User: The target is a bacterial DUF6855 domain-containing protein, and the binder is a two-helix minibinder.

Target sequence: MIQKLYTPSKRKTFHFGFSLDDEFITITTEKGYEHQYLKRALEDLYLWLWEEKQGGWVFLGSTGEENTPQPETVEAWARAKENPIGGFYGITAGRKGRFSSYIPSILEFQGFAEIENKSQNIRMRALSA
Starting binder sequence: EKKKEKKKEKRKFEFDNYENKIEQVHMAIRFFIRFLIKFRKELKKASNDKNDKKTNKKVIKYMKLFMSQAQKLRKLLKKLLKQ

Folding the sequences together gives this model.
Amino acid sequence: MIQKLYTPSKRKTFHFGFSLDDEFITITTEKGYEHQYLKRALEDLYLWLWEEKQGGWVFLGSTGEENTPQPETVEAWARAKENPIGGFYGITAGRKGRFSSYIPSILEFQGFAEIENKSQNIRMRALSA
Amino acid sequence: EKKKEKKKEKRKFEFDNYENKIEQVHMAIRFFIRFLIKFRKELKKASNDKNDKKTNKKVIKYMKLFMSQAQKLRKLLKKLLKQ
Repeated sequence: MIQKLYTPSKRKTFHFGFSLDDEFITITTEKGYEHQYLKRALEDLYLWLWEEKQGGWVFLGSTGEENTPQPETVEAWARAKENPIGGFYGITAGRKGRFSSYIPSILEFQGFAEIENKSQNIRMRALSA
Repeated sequence: EKKKEKKKEKRKFEFDNYENKIEQVHMAIRFFIRFLIKFRKELKKASNDKNDKKTNKKVIKYMKLFMSQAQKLRKLLKKLLKQ
């Protein structure tokens, strides 16, 4: 399966697919760069949004792996020591960051989250039934 | 000739859409199971300490969450089966 989506900002597109072993998400950007993230991130992010954020809004905070993300953002959680894997969900050397540029759009596409893009600060929340 | 190619692209798109729906069902099942397990765990704690207000809140929380996933699973299956 390969699917084209917009980033949360809607300014760029990317393609995503799942690896044959069902362990990774492969992201291909418009410029042809590849990012890989652990597929479990979809489950872990959704559960975190419900269990720790009670279904509330969370800012995305997308930034590269070289930058410190703003606290309390999806990007910060996605590389936090306290998350379920103890670190970065991104596994591509030099491109481990920008989790919140891609993964939230996939979760929204699957119908489990909503992204709000009303300003420069993009946020998401988990959806229930 | 061009019509045949367009039909192939439409069938591939429909197959990819079907795969996405299957993946969504899989995700809903995993979320349901995860919340059900947590519900059972908190319910067991509550049976050991009836006055634990915090645990009773968690029981209700996880009950609501796994029921929500069951409803989502039902909706996804209806869409997949086109009923």

The structures and the effects discussed here are all computed, predicted and then scored at the binding interface, not measured.

User: Phe35 sits in the binder's first helix and packs on the target's Tyr46, Leu47 and Trp50. Is binding to the target worse or better with Phe35Leu?

Expert: Worse, and by a wide margin, in the predictions. The mutant no longer settles into a trustworthy predicted pose, so there are no new contacts to compare. Leucine is greasy but smaller and lacks a ring, so it probably fills this aromatic pocket poorly. The starting design remains the running best.

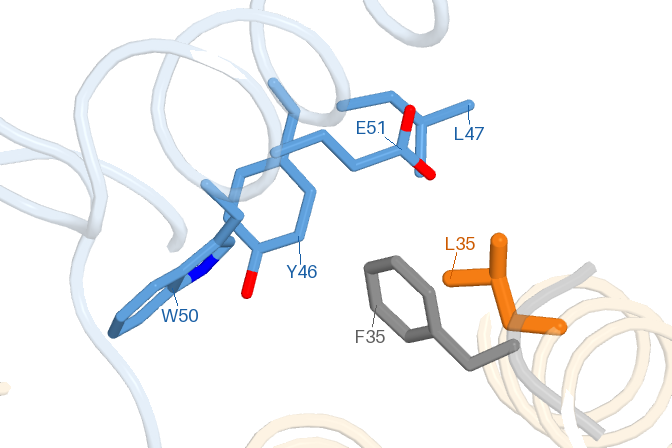
Phe35Leu laid onto the earlier design's pose, with the old side chain in gray, the new one in orange, and target residues Tyr46, Leu47, Trp50 and Glu51 in blue. Only one of the repeated predictions is pictured each time, with dashes for its possible hydrogen bonds; the discussion ignores those that don't recur across predictions.

User: One turn back along the same helix, binder Phe31 packs on the target's Glu43, Tyr46, Leu47 and Phe112. Could Phe31Gln boost the avidity of the binder for the target?

Expert: No, it likely reduces binding, with a large predicted loss. Again the model finds no placement it can trust. Glutamine is polar and has no ring, which likely suits a mostly greasy, aromatic patch badly. Phe31 stays.

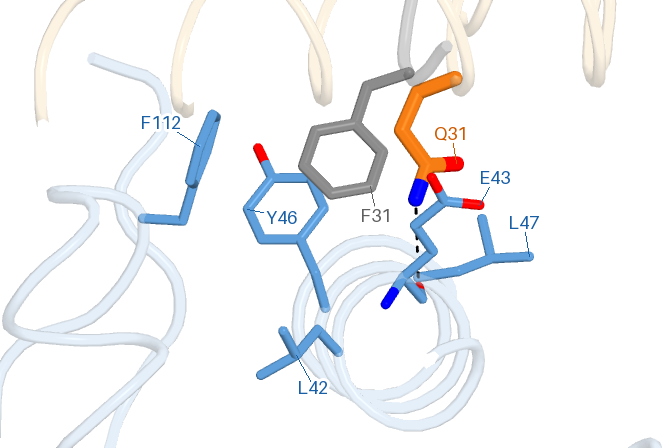
Phe31Gln, with target residues Leu42, Glu43, Tyr46, Leu47 and Phe112.

User: Now the second helix, where binder Leu65 packs on the target's Trp50. Kindly let me know what you would expect Leu65Gln to do to the strength of binding, if anything.

Expert: Probably weaken it; the predicted loss is plain, though smaller than the previous two. This mutant also lacks a reliable predicted pose. The likely reason is that a polar side chain replaces a greasy one against tryptophan. The running best keeps Leu65.

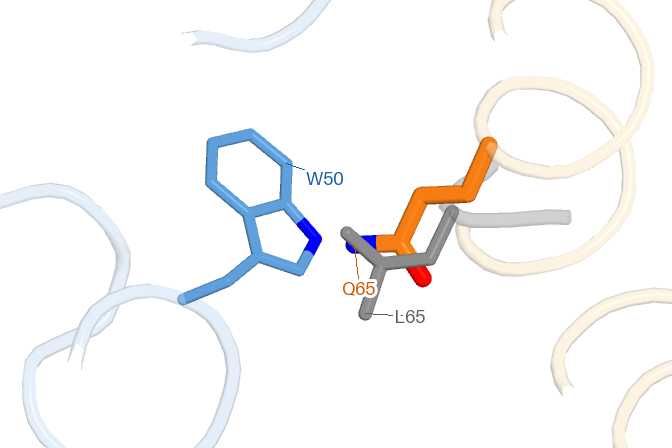
Leu65Gln, with target residue Trp50.

User: Binder Arg34, in the first helix, packs on the target's Leu47. Is binding to the target better or worse with Arg34His?

Expert: Better, according to the predictions. His34 still packs on Leu47 and adds a hydrogen bond to the target's Glu51. In exchange, the binder's Lys38 loses its salt bridge with that same glutamate. The new polar link probably helps, although the trade makes the net gain hard to pin on one contact. This substitution is carried forward, so the running best now has His34.

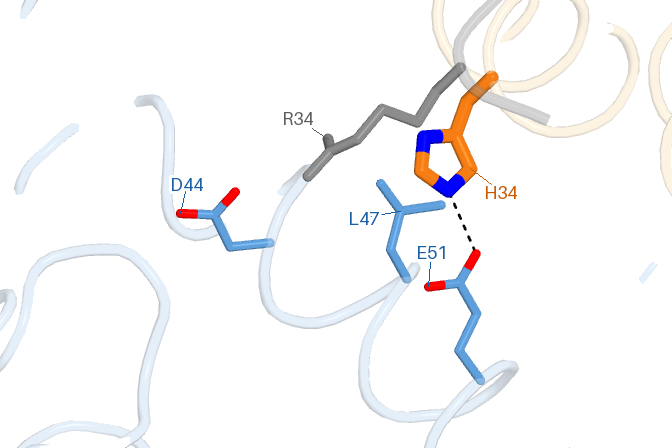
Arg34His, with target residues Asp44, Leu47 and Glu51.

User: In the second helix, binder Ser68 packs on the target's Ser128. Could Ser68Thr boost the avidity of the binder for the target?

Expert: No, it likely reduces binding, by a plain margin in the modelling. Thr68 touches the same Ser128, so the listed contacts don't explain the loss. Threonine's extra bulk may be unwelcome here, but that is only a guess. Ser68 is kept.

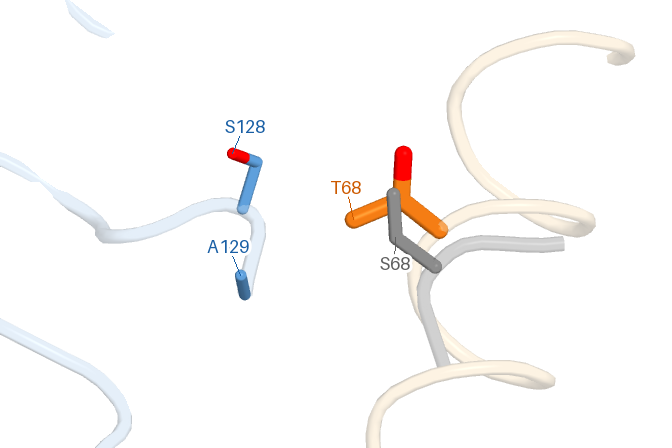
Ser68Thr, with target residues Ser128 and Ala129.

User: Near the start of the first helix, binder Asp16 only grazes the target's Ile2. Kindly let me know what you would expect Asp16Ala to do to the strength of binding, if anything.

Expert: Probably nothing. Ala16 makes equally marginal contact, with the target's Met1 and Ile2. With so little interaction to lose, removing the charge likely has little to act on. The substitution isn't adopted, and Asp16 stays in the running best.

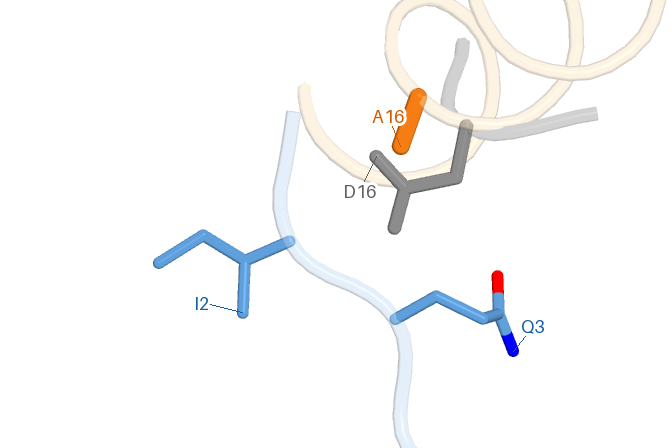
Asp16Ala, with target residues Ile2 and Gln3.

User: Binder Ala28, midway along the first helix, packs on the target's Phe112. Is binding to the target worse or better with Ala28Met?

Expert: Neither; it is predicted to be about unchanged. Met28 still packs on Phe112. Elsewhere, binder Gln24 gains a hydrogen bond to the backbone of target Gln110, while Leu65 and Ser68 lose their packing on Trp50 and Ser128. These gains and losses may roughly cancel. Ala28 is retained.

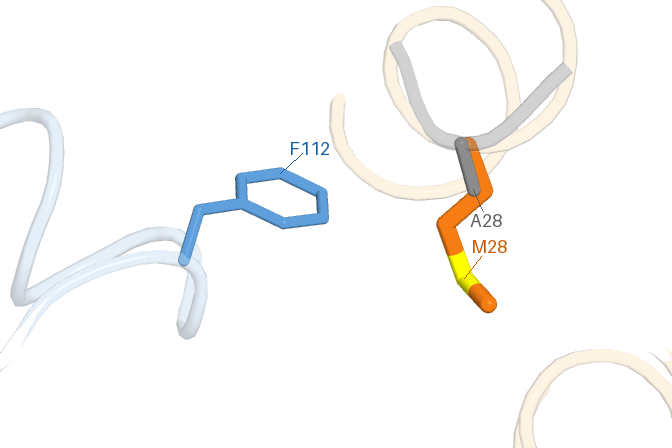
Ala28Met, with target residue Phe112.

User: Back to binder Phe31, which packs on the target's Glu43, Tyr46, Leu47 and Phe112. Could Phe31Tyr boost the avidity of the binder for the target?

Expert: No, binding likely stays level. Tyr31 keeps its packing on Glu43, Tyr46 and Phe112 but loses Leu47. Tyrosine preserves the aromatic ring that glutamine lacked, which is probably why this mutant holds up in the predictions. The running best still carries Phe31.

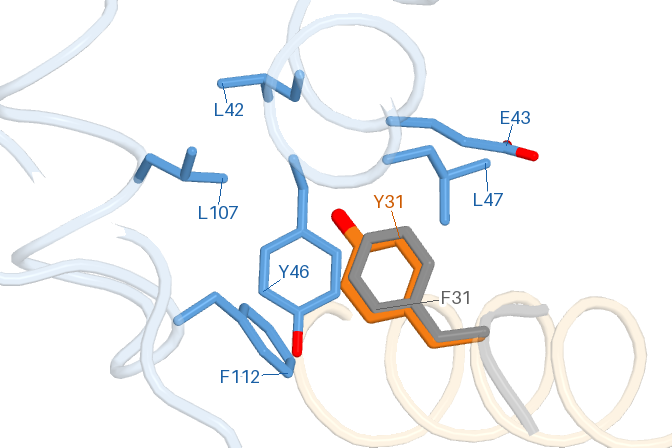
Phe31Tyr, with target residues Leu42, Glu43, Tyr46, Leu47, Leu107 and Phe112.

User: And binder Phe35, still against the target's Tyr46, Leu47 and Trp50: what would you expect Phe35Glu to do to the strength of binding, if anything?

Expert: Probably weaken it, and severely. No dependable pose is predicted for this mutant. A negative charge likely sits badly in a greasy, aromatic spot, with the target's acidic Glu51 also nearby. Phe35 remains.

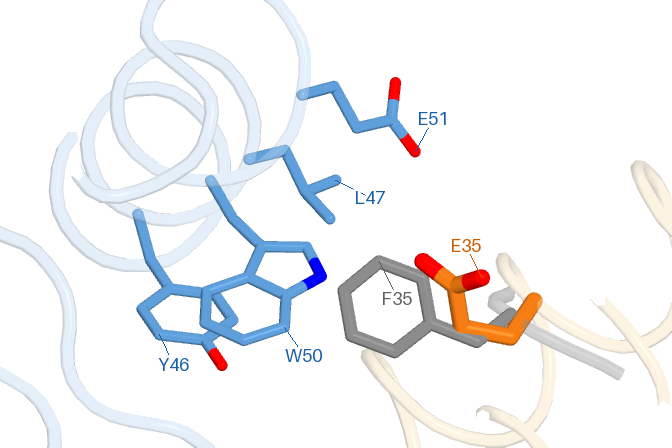
Phe35Glu, with target residues Tyr46, Leu47, Trp50 and Glu51.

User: Binder Gln24, in the first helix, packs on the target's Gln110. Is binding to the target better or worse with Gln24His?

Expert: Worse, by a plain margin in the predictions. His24 still packs on Gln110, and binder Ser68 gains a hydrogen bond to the backbone of target Ala129. However, binder Glu19 loses both its packing on target Met1 and its hydrogen bond to that residue's backbone. Losing that anchor may account for the drop. Gln24 stays.

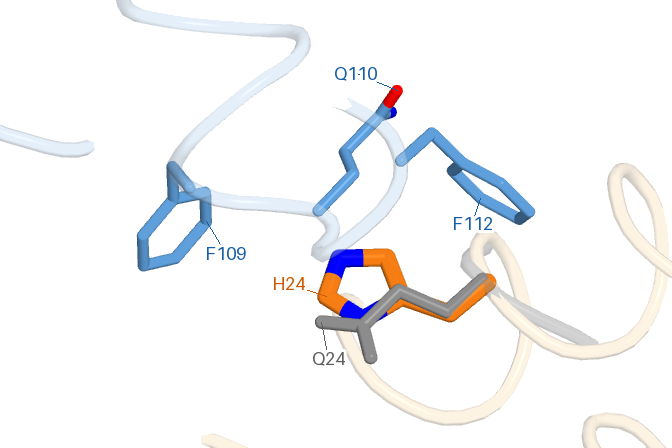
Gln24His, with target residues Phe109, Gln110 and Phe112.

User: Binder Gln69, in the second helix, hydrogen-bonds to the target's Tyr46 and to the backbone of its Ser128. Could Gln69His boost the avidity of the binder for the target?

Expert: Yes, it likely boosts binding, by a plain margin. His69 keeps the hydrogen bond to Tyr46 and now packs on both Tyr46 and Ser128, though the bond to the Ser128 backbone goes. Binder Tyr62 also gains packing on target Glu51, while Phe35 loses Tyr46 and Ser68 loses Ser128. Histidine's ring can both stack and hydrogen-bond, which probably suits a tyrosine neighbor. The running best now has His34 and His69.

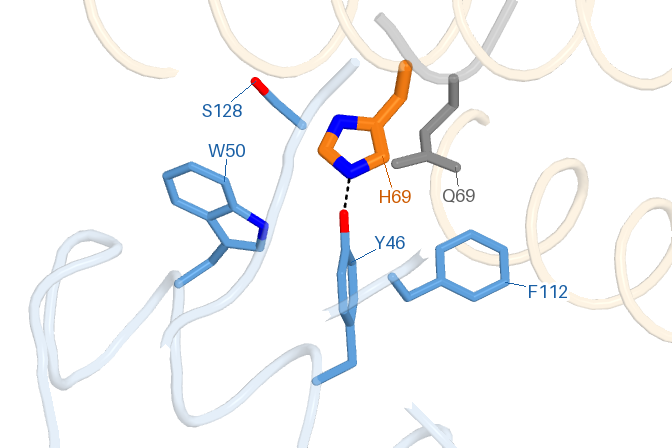
Gln69His, with target residues Tyr46, Trp50, Phe112 and Ser128.

User: In this updated design, binder Phe35 packs on the target's Leu47 and Trp50. Kindly let me know what you would expect Phe35Arg to do to the strength of binding, if anything.

Expert: Probably weaken it, with a large predicted loss and no convincing pose. Arginine is long and could in principle meet the nearby target Glu51, but its charge is likely costly where a greasy ring is wanted. Phe35 is kept.

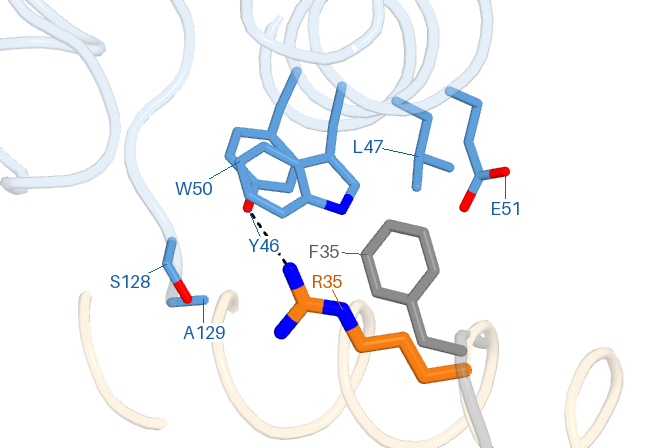
Phe35Arg, with target residues Tyr46, Leu47, Trp50, Glu51, Ser128 and Ala129.

User: Binder Lys72, further along the second helix, packs on the target's Phe112 and hydrogen-bonds to the backbone of its Gly111. Is binding to the target worse or better with Lys72Met?

Expert: Better, the predictions suggest. Met72 gives up the hydrogen bond but packs on both Phe112 and Ser128. Nearby, binder Leu76 gains packing on Phe112, while Ala28 loses it. An uncharged, greasy side chain is probably a better match for phenylalanine than lysine. The substitution is adopted, so the running best has His34, His69 and Met72.

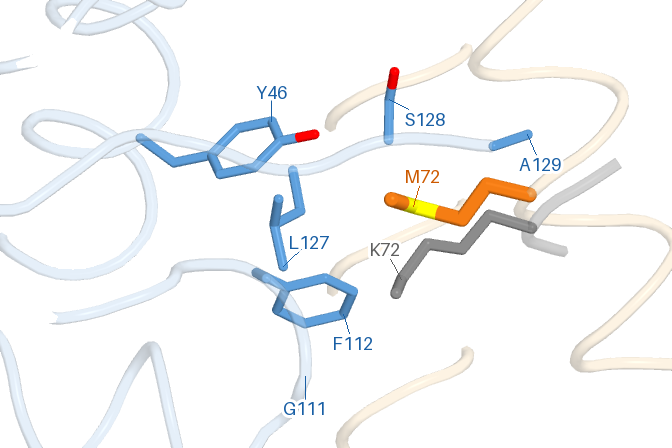
Lys72Met, with target residues Tyr46, Gly111, Phe112, Leu127, Ser128 and Ala129.

User: Binder Lys4, near the start of the chain, has no steady contact with the target. Could Lys4Phe boost the avidity of the binder for the target?

Expert: No, binding likely stays level. Phe4 finds no steady contact either, so its greasy ring has nothing on the target to work against. Lys4 stays.

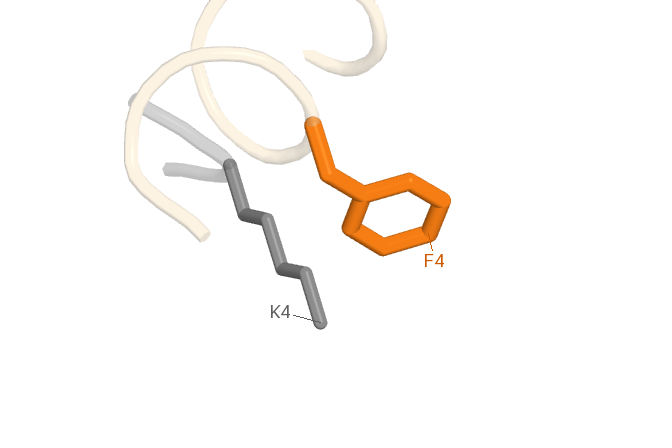
Lys4Phe, with no target residue close enough to be drawn.

User: Return to Phe35Leu, now in the updated design, where binder Phe35 packs on the target's Leu47 and Trp50. What would you expect it to do to the strength of binding, if anything?

Expert: Probably weaken it, again by a large margin and again without a reliable predicted pose. The three adopted substitutions evidently don't make up for the missing ring. Size and aromaticity both probably matter here. The running best keeps Phe35.

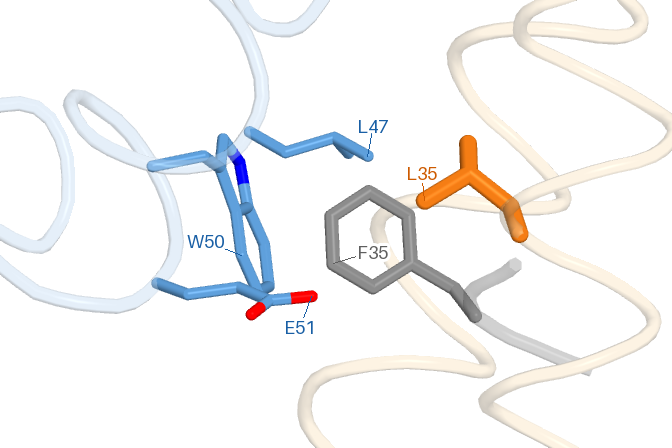
Phe35Leu in the updated design, with target residues Leu47, Trp50 and Glu51.

User: At the very start of the binder, Glu1 lies in a loop with no steady target contact. Is binding to the target better or worse with Glu1Leu?

Expert: Neither; the predictions put it about level. Leu1 doesn't reach the target either. Binder Lys61 gains a hydrogen bond to the backbone of target Glu51, but without a visible benefit. Glu1 is retained.

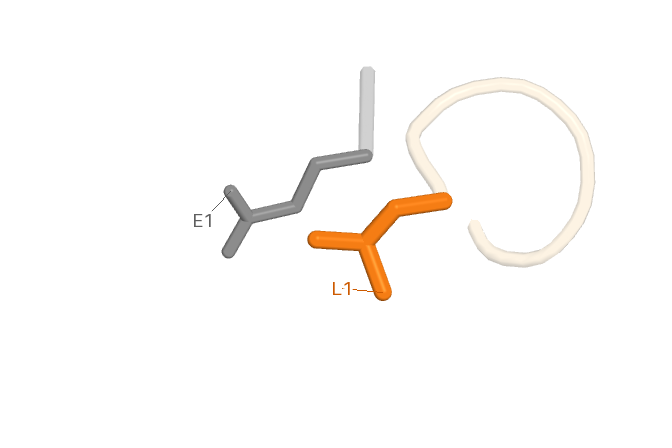
Glu1Leu, with no target residue close enough to be drawn.

User: Which design comes out on top?

Expert: The one combining Arg34His, Gln69His and Lys72Met, predicted to be far better than the starting design.

Final binder sequence: EKKKEKKKEKRKFEFDNYENKIEQVHMAIRFFIHFLIKFRKELKKASNDKNDKKTNKKVIKYMKLFMSHAQMLRKLLKKLLKQ

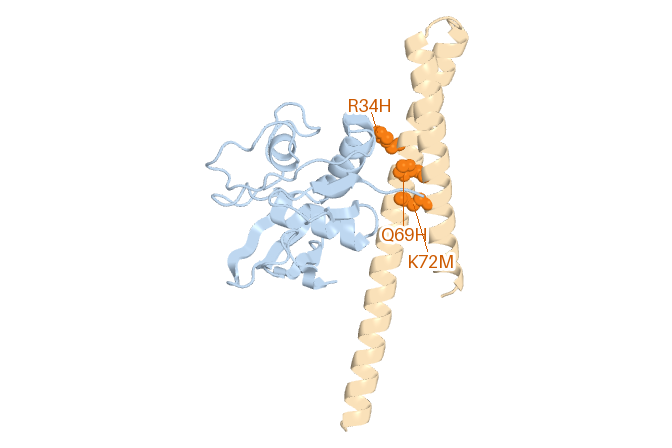
The whole final complex, with the target in pale blue, the binder in pale orange, and the side chains that differ from the start as orange spheres.

User: So what does this target want from a binder?

Expert: The predictions favor a greasy, aromatic core with polar contacts around it. Position 35 matters most: it wants phenylalanine against target Leu47 and Trp50, and leucine, glutamate and arginine all cost heavily. Position 31 wants an aromatic ring near Tyr46 and Phe112; phenylalanine and tyrosine do equally well, while glutamine fails. Position 65 favors leucine over glutamine beside Trp50.

Around that core, histidine is favored at 34, near Leu47 and Glu51, and at 69, near Tyr46 and Ser128. Methionine is favored over lysine at 72, against Phe112. Glutamine at 24 and serine at 68 are best left alone, though the reason at 68 is unclear. Position 28 accepts alanine or methionine.

The final model also pairs binder Glu23 with target Lys39, Arg30 with Glu43, and Lys61 with Glu51. Those charge pairs look sensible to keep, but no substitution tested them directly. Avoid polar or charged side chains at 35, and glutamine at 31 or 65. Expect little from changes at 1, 4 or 16, where the binder hardly meets the target.